Side-chain replacements at the interface between a nanobody and a Janthinobacterium YopX protein

The target was a YopX protein from Janthinobacterium, or possibly one domain of it: MTASIVAATFIASEGEYLEAVIEVGGQRLHVMDEFGGAQMAAGTQVQLELWPMPGELDDWDAIFRANPGREQGLRRLDGWRYLALGVVTQVDPVICDCGLLQLENPFTTHDARCVGAYVGVTVARLDACLA

The starting binder was a nanobody (VHH) of 123 residues: QVQLVETGGGLVQPGGSLRLSCTASGFTVGESGMNWVRQAPGKGLEWLSGILPDDGRTYYVDSVKGRFTISRDNAKNTLYLQMNSLQPDDTAVYFCAREVRRTGSEPRIEIYWGQGTQVTVSS

Backbone model:
Amino acid sequence: MTASIVAATFIASEGEYLEAVIEVGGQRLHVMDEFGGAQMAAGTQVQLELWPMPGELDDWDAIFRANPGREQGLRRLDGWRYLALGVVTQVDPVICDCGLLQLENPFTTHDARCVGAYVGVTVARLDACLA
Amino acid sequence: QVQLVETGGGLVQPGGSLRLSCTASGFTVGESGMNWVRQAPGKGLEWLSGILPDDGRTYYVDSVKGRFTISRDNAKNTLYLQMNSLQPDDTAVYFCAREVRRTGSEPRIEIYWGQGTQVTVSS
Repeated sequence: MTASIVAATFIASEGEYLEAVIEVGGQRLHVMDEFGGAQMAAGTQVQLELWPMPGELDDWDAIFRANPGREQGLRRLDGWRYLALGVVTQVDPVICDCGLLQLENPFTTHDARCVGAYVGVTVARLDACLA
Repeated sequence: QVQLVETGGGLVQPGGSLRLSCTASGFTVGESGMNWVRQAPGKGLEWLSGILPDDGRTYYVDSVKGRFTISRDNAKNTLYLQMNSLQPDDTAVYFCAREVRRTGSEPRIEIYWGQGTQVTVSS
């Protein structure tokens, strides 16, 4: 529900329909283009909102087991999908800090002992729109 | 009223073993994903091991693989963690955690925790 605001450089429109490549903090991200990137020159700098689309909810061990390295970041899986690696910074709502991306309620709990836990969450797609 | 109660912690010397138990009430332990996690002093939670509700497949973080074994006894509604070759850096409060998939109009994952049991590994 909460968007992450990033300063991005448009790199290219490539791959699938509406697939754009942007660069944020030296990392290339493949996003769904809801910002008019196809009309931009490569190298254009733009402020974007990144909206994580939820992944599958049926794999109970993806939350805990997915981040044994206790990392914060984004790892591209395949196609549009990302593994968001992060640390829980609050509950009610649960906020997971994945570096470039903040996830709201990737799971729910009222138990504050979850703060500081490292988790991984599958993101089905990142949608990018103008900030 | 879901409850999870961990027991079996204590003081042990390096190289020693402990078996932790987690007795569940308010649900059947085989119906949910069940996990062991721990929290060392001044650190965040660390996931250690999990067991799936269907076929009972088990998973472990690399640092405990080969030393720790998760199991469950559905008749006693109890989850276990057998810990062998314990070292001082295994010192922590150990919790069992239940992961619940909620379906319907607001699908979500909910996590429930016990109070924990202290394990101290010291010479």

The site combined target loop residues, including Leu57, Trp60, Ile63, Phe107 and Thr108, with helical Phe64, Arg65, Arg113 and Cys114. From the binder's CDR3, Ile109 and Ile111 formed backbone hydrogen bonds with target Thr108 and rested on nearby hydrophobic side chains, while CDR2 and the framework covered the rest. Numbering is sequential along each chain and follows no antibody scheme. All structures and effects came from computed models and comparisons of their interfaces, and none was measured.

Under P107F/I111L, predicted affinity for the target went down. Binder Pro107 had lain against target Leu57, and binder Ile111 against target Phe64 and Phe107. The variant could not be placed reliably, so neither the aromatic bulk nor the altered branching could be singled out.

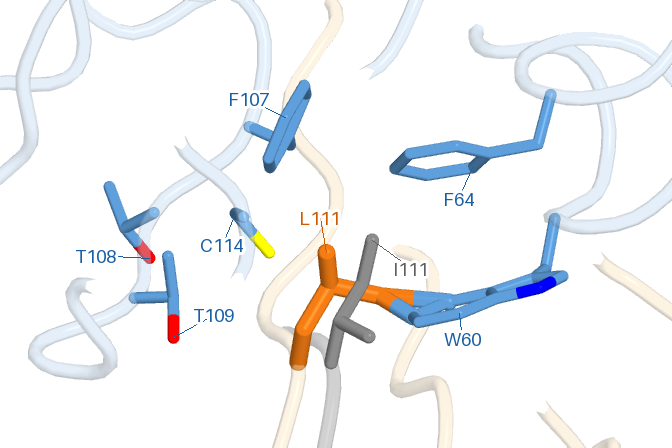
I111L is shown near target Phe64, Phe107 and Thr108, with the old side chain gray, the new one orange and target residues blue. These views use one predicted model apiece and draw its polar contacts as dashes; a bond that most other predictions lack is treated as absent in the text.

Compared with the running best, still the starting design, the binder carrying I51P/R101H showed a loss of predicted affinity. Binder Arg101 had hydrogen-bonded to the backbone of target Leu57, whereas Ile51 in CDR2 had no consistent contact. No dependable pose emerged. Histidine may have lacked arginine's reach, or proline may have distorted CDR2.

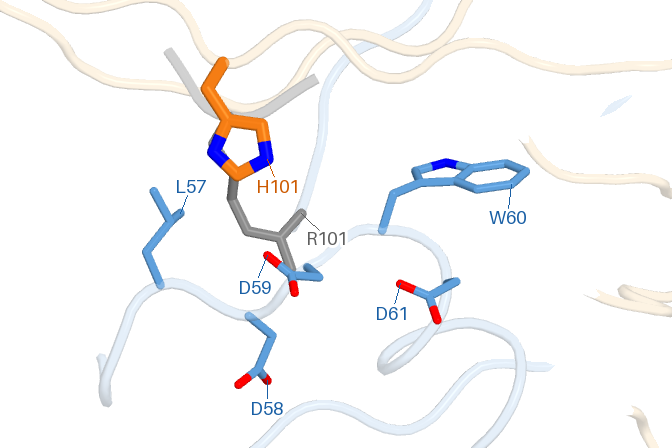
R101H is shown beside target Leu57, Asp59 and Trp60.

The L52S/E99F variant was predicted to bind the target better, and it became the running best. In CDR3, Glu99 had only grazed the target, whereas phenylalanine lay against target Trp60, Asp61 and Phe64. In CDR2, Ser52 gave up leucine's contact with target Trp60 and just reached Asp61. Binder Leu45 also lost a backbone hydrogen bond to target Arg70, and binder Trp113 its contact with target Phe64. Exchanging a carboxylate for a nonpolar group plausibly suited this aromatic and acidic patch, although neither replacement was tested alone.

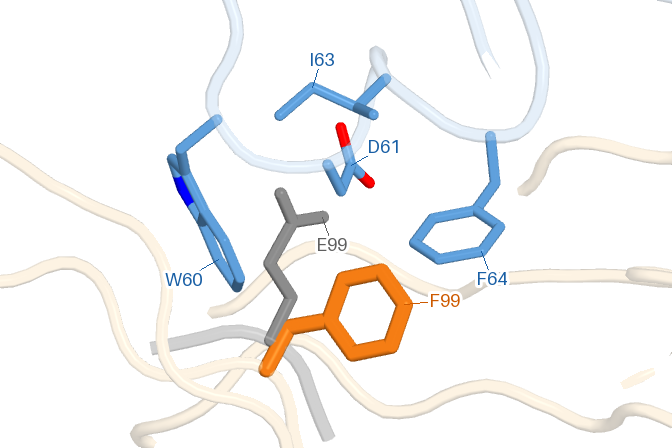
E99F is shown among target Trp60, Asp61, Ile63 and Phe64.

As a variant of the running best, F99W/I109R was a far weaker binder in the predictions. Binder Phe99 and Ile109 had both leaned on target Trp60, with the isoleucine also meeting target Ile63. A larger ring or a charge could have disrupted this cluster, but the pose was too uncertain to tell.

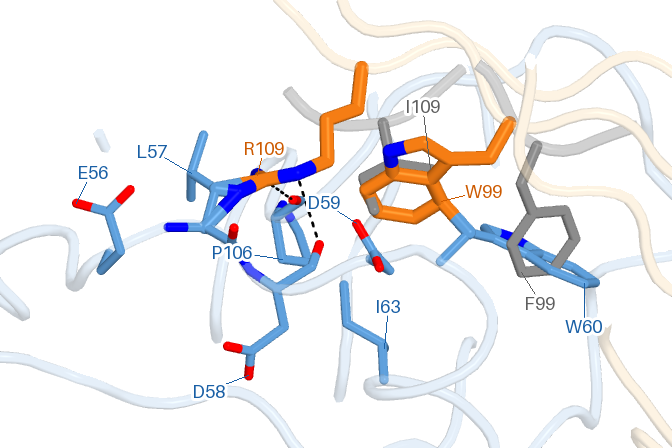
F99W/I109R is shown with target Leu57, Trp60 and Ile63.

The F99I/I111Q variant was modelled as a much worse binder than the running best. Binder Phe99 and Ile111 had both contacted target Phe64, and the new residues could not be located with confidence. A polar amide between target Phe64 and Phe107 was a plausible liability, though its effect was not separated from the loss of the ring at binder position 99.

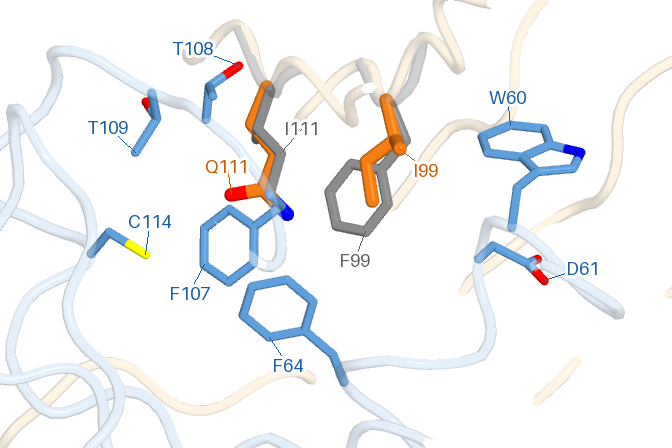
F99I/I111Q is laid onto the earlier design's pose, near target Trp60, Phe64 and Phe107.

Under I109R/I111V, computed affinity fell sharply. The two binder isoleucines had together covered target Trp60, Ile63, Phe64 and Phe107. Charging one position and shortening the other probably weakened that hydrophobic cover, although no trustworthy pose was available to confirm it.

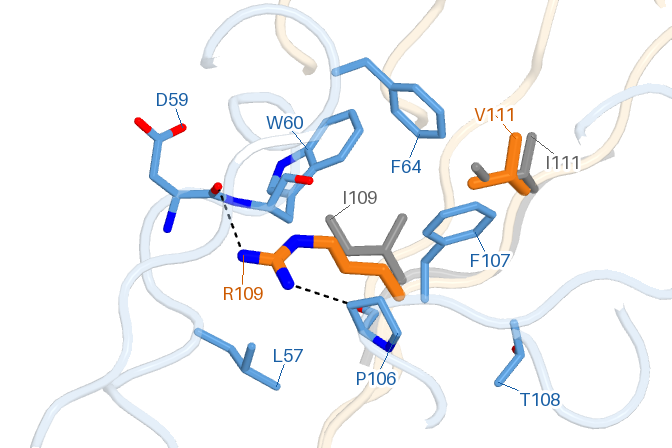
I109R/I111V is shown with target Trp60, Phe64, Phe107 and Thr108.

Relative to the running best, the binder carrying S105D/I109Q lost predicted affinity. CDR3 position 105 made no lasting contact before or after. Binder Gln109 kept the backbone pairing with target Thr108 and the contact with Trp60, but met target Phe107 in place of Ile63. This suggested that backbone pairing did not compensate for a polar side chain in nonpolar surroundings, though the added aspartate may also have mattered.

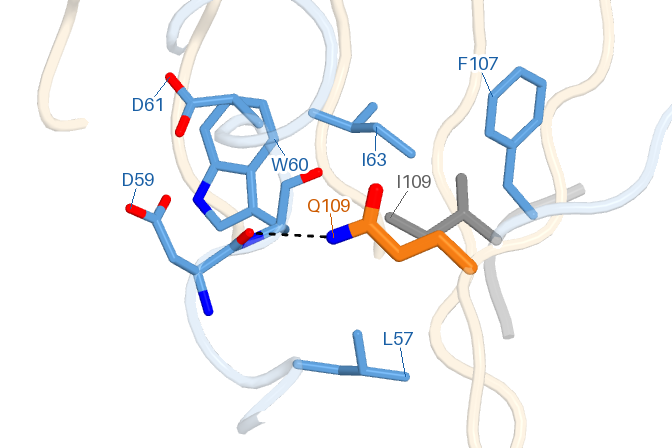
I109Q is shown beside target Trp60, Ile63 and Phe107.

The F99Y/I109Q variant was expected to bind the target far worse. Both original side chains had rested on target Trp60, and their replacement left the binding mode unresolved. Since binder Gln109 had retained a pose in the preceding variant, the tyrosine hydroxyl may have added a penalty of its own.

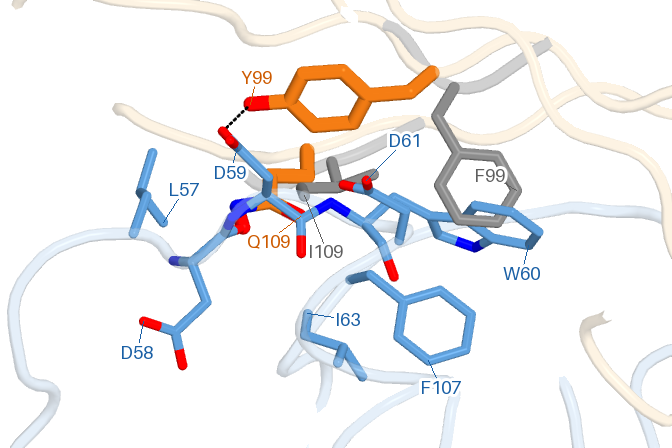
F99Y/I109Q is shown with target Trp60, Asp61, Ile63 and Phe107.

As a variant of the running best, F99M/R108N was a stronger predicted binder, and both replacements were carried forward. Binder Met99 kept contact with target Asp61 and Phe64 and exchanged Trp60 for Ile63. Binder Arg108 had only brushed target Thr108, and asparagine found no regular partner. Elsewhere, binder Ser52 gained a hydrogen bond to target Asp61, binder Pro53 settled against the same aspartate, and binder Leu45 reached target Cys114, while binder Arg101 stopped leaning on target Leu57. The flexible methionine may have let CDR2 sit closer, but the gain belonged to the pair.

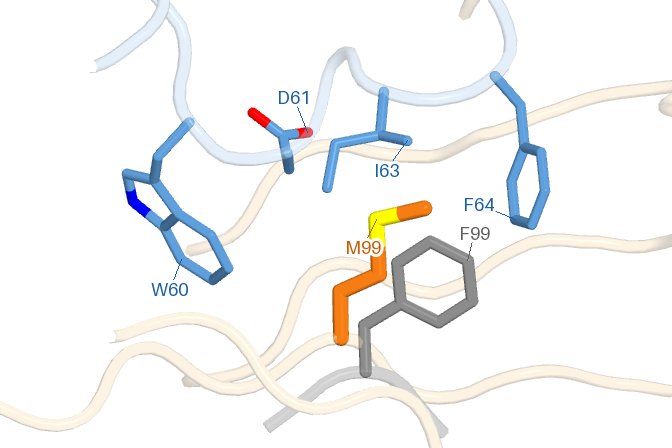
F99M is shown among target Trp60, Asp61, Ile63 and Phe64.

The P53Q/R101K variant was computed to be a worse binder than the running best. There, binder Pro53 lay on target Trp60 and Asp61, and binder Arg101 now formed a salt bridge with target Glu56 while resting on Trp60. Glutamine scarcely reached target Asp61, and lysine lay against target Leu57 without the bridge. Binder Ile111 also lost its backbone hydrogen bond to target Thr109. Positive charge alone seemed insufficient to reproduce arginine's contacts.

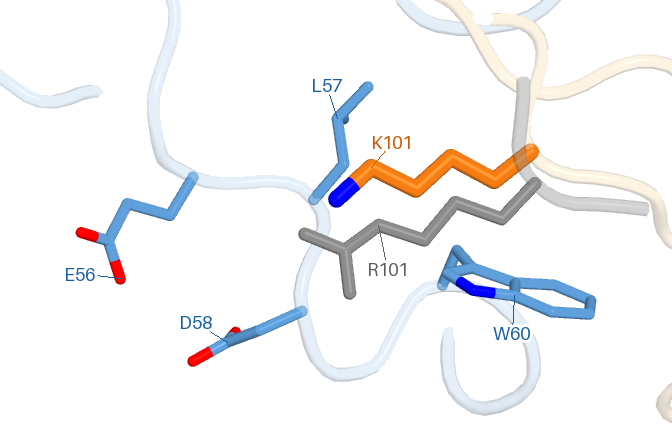
R101K is shown beside target Glu56, Leu57 and Trp60.

Under R101Y/I111Y, predicted affinity dropped steeply. Tyrosine at binder position 101 could not form the salt bridge with target Glu56, and at position 111 it may have crowded target Phe64 and Phe107. The variant's position on the target was too uncertain to check this.

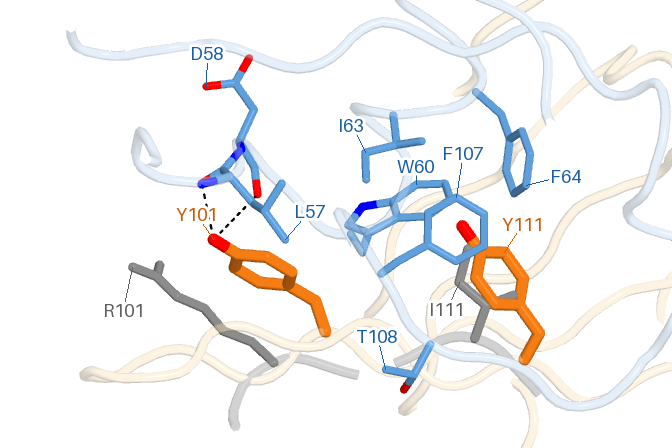
R101Y/I111Y is shown with target Trp60, Phe64 and Phe107.

In comparison to the running best, the binder carrying I51Y/P107Q showed lower modelled affinity. Binder Tyr51 made only glancing contact with target Asp61. Binder Pro107, which by now rested on target Asn105, gave way to a glutamine that met target Pro54 instead, and framework Gln115 lost a backbone hydrogen bond to target Arg113. Proline's rigidity may have helped to shape CDR3 for the site.

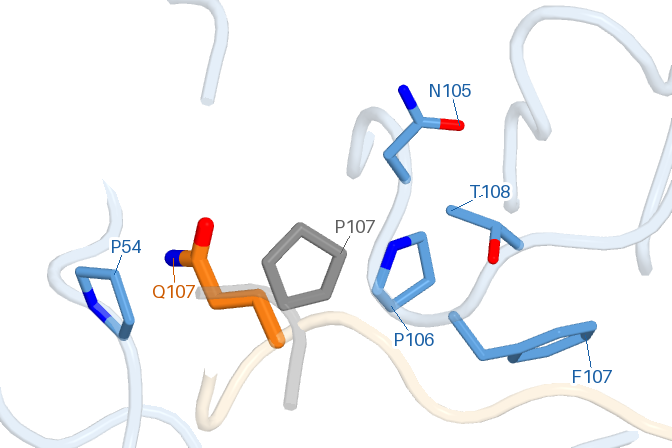
P107Q is shown near target Pro54, Asn105 and Phe107.

The E106Y/I109P variant was predicted to bind much more weakly. Binder Glu106 had hardly engaged target Pro54, whereas binder Ile109 had contacted target Trp60, Ile63 and Phe107 and paired with the Thr108 backbone. No reliable pose was obtained, but proline lacks an amide hydrogen and restricts the backbone, making it the likelier cause.

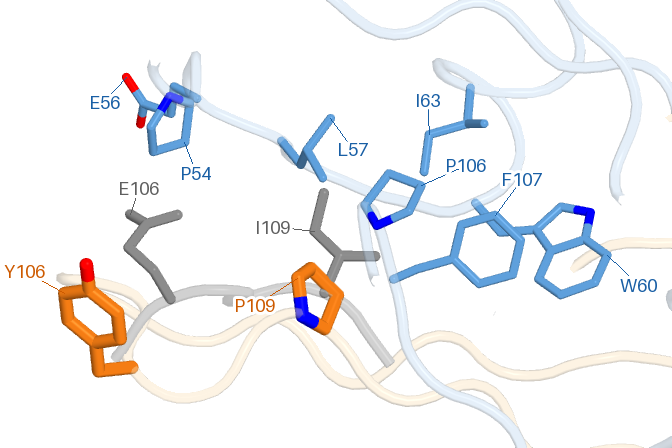
E106Y/I109P is shown with target Pro54, Trp60, Ile63 and Phe107.

As a variant of the running best, M99I/V100T was modelled as a stronger binder and took its place. Binder Ile99 added target Trp60 to methionine's contacts with Asp61, Ile63 and Phe64. Binder Thr100, like valine, only skimmed target Trp60. Binder Leu45 gained contact with target Gly116, and binder Pro107 with target Thr108. The branched isoleucine appeared to fill the patch more completely, although threonine may have contributed. The result also pointed toward glutamine as the main problem in F99I/I111Q.

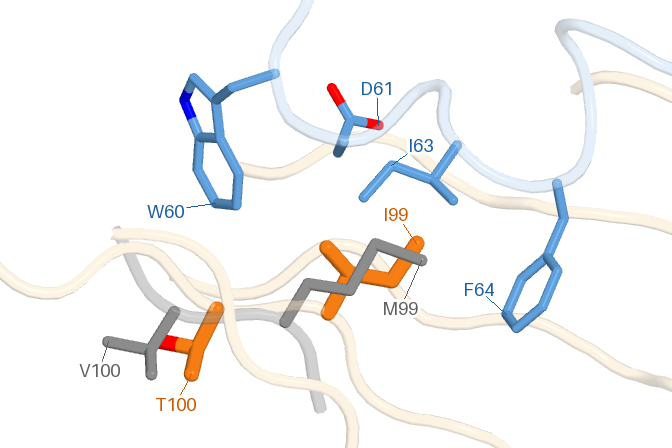
M99I/V100T is shown among target Trp60, Asp61, Ile63 and Phe64.

The R101V/E110Y variant was a far worse predicted binder than the running best. Binder Val101 lacked the salt bridge to target Glu56 and barely reached Trp60, while binder Tyr110 lay more fully on target Thr108 than glutamate had. The binder shifted, gaining some contacts but losing others, including those of its Ser52 with target Asp61 and its Asn35 with target Phe64. Arginine therefore seemed to help hold the binder's orientation.

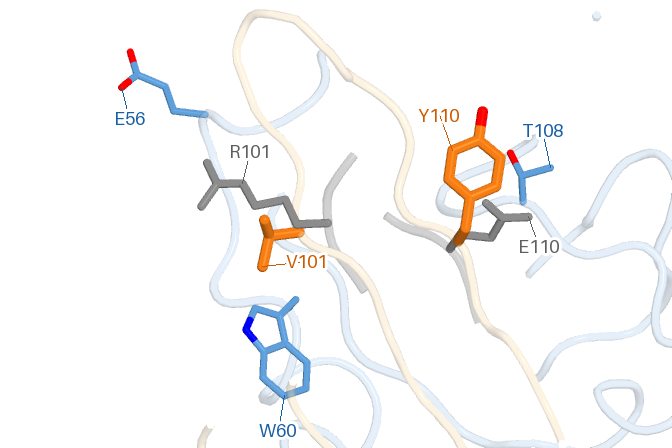
R101V/E110Y is shown with target Glu56, Trp60 and Thr108.

Under E31V/T100L, expected affinity went down greatly. Glu31 in CDR1 and Thr100 in CDR3 had each touched target Trp60 lightly, and neither replacement kept a stable contact. Hydrogen bonds from binder Ser52 to target Asp61 and from binder Asn108 to target Glu56, both present in the running best, disappeared. The local contacts did not explain so large a decline, which may have been indirect.

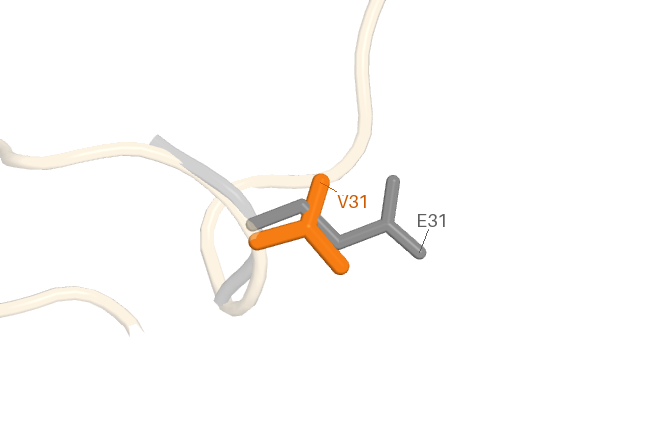
E31V is shown with the old binder laid onto the new pose and no target residue close enough to draw.

Against the running best, the binder carrying Y59D/P107Q showed a large loss of predicted affinity. Tyr59 in CDR2 had lain along target Arg65, which aspartate hardly reached despite its complementary charge. Binder Gln107 made a backbone hydrogen bond with target Thr108 but lost proline's packing against target Asn105, Phe107 and Thr108. The pose moved, and binder Leu45 left target Cys114 and Gly116. Target Arg65 may have been better served by a broad aromatic face than by a short acid.

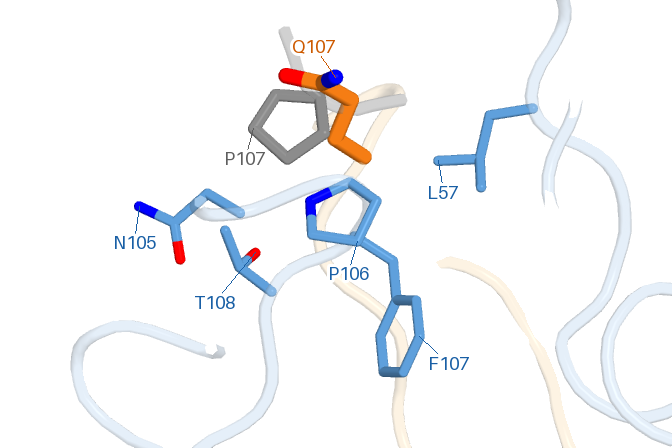
P107Q is shown near target Asn105, Phe107 and Thr108.

The P107Y/I109L variant was computed to bind the target far worse. Binder Leu109 retained all of isoleucine's partners. Binder Tyr107 left the target loop around Asn105 for target Pro54 and Leu57, hydrogen-bonding to the Gly55 backbone, and binder Leu45 lost target Gly116. The contacts implicated the removal of proline, although a subtler misfit of leucine remained possible.

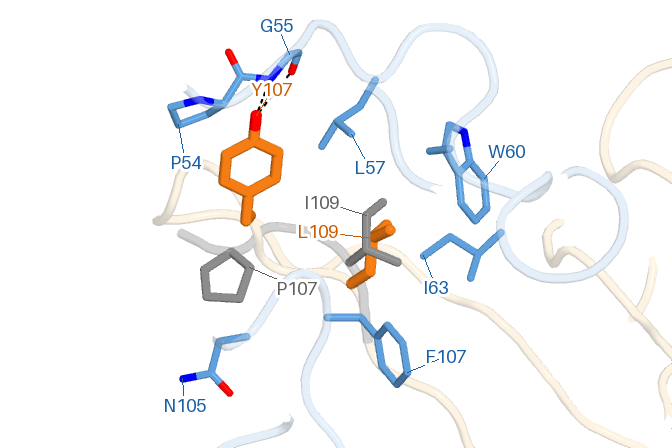
P107Y/I109L is shown with target Pro54, Gly55, Leu57, Trp60 and Phe107.

The best design overall carried L52S/E99I/V100T/R108N and was predicted to bind far better than the start, with a confidently modelled interface: QVQLVETGGGLVQPGGSLRLSCTASGFTVGESGMNWVRQAPGKGLEWLSGISPDDGRTYYVDSVKGRFTISRDNAKNTLYLQMNSLQPDDTAVYFCARITRRTGSEPNIEIYWGQGTQVTVSS

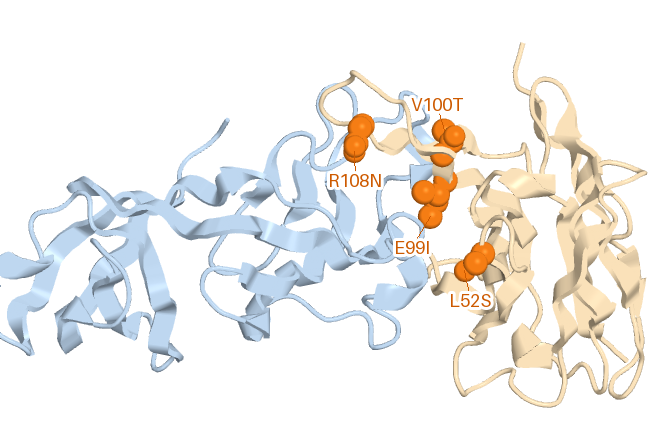
The whole final complex is shown with the target pale blue, the binder pale orange and the side chains that differ from the start as orange spheres.

The predictions favored a binder that covered target Trp60, Ile63, Phe64 and Phe107 with aliphatic side chains, ideally isoleucine at binder positions 99, 109 and 111, with the latter two paired to the backbone of target Thr108. Around this core they favored proline at binder position 107 and polar partners for the target's acids: binder Arg101 and Asn108 for Glu56, and binder Ser52, beside Pro53, for Asp61. Binder Tyr59 supplied an aromatic surface for target Arg65. Framework Leu45, Trp47, Phe95 and Trp113 extended the interface but were never varied.

Because replacements came in pairs, each positional preference remained an inference. Within that limit, the predictions disfavored charged or polar residues and proline at binder position 109, any tested departure from Ile111, Arg101 or Pro107, and acidic or larger aromatic side chains at position 99. Even the conservative exchanges of arginine for lysine and isoleucine for leucine or valine appeared only in variants predicted to bind more weakly.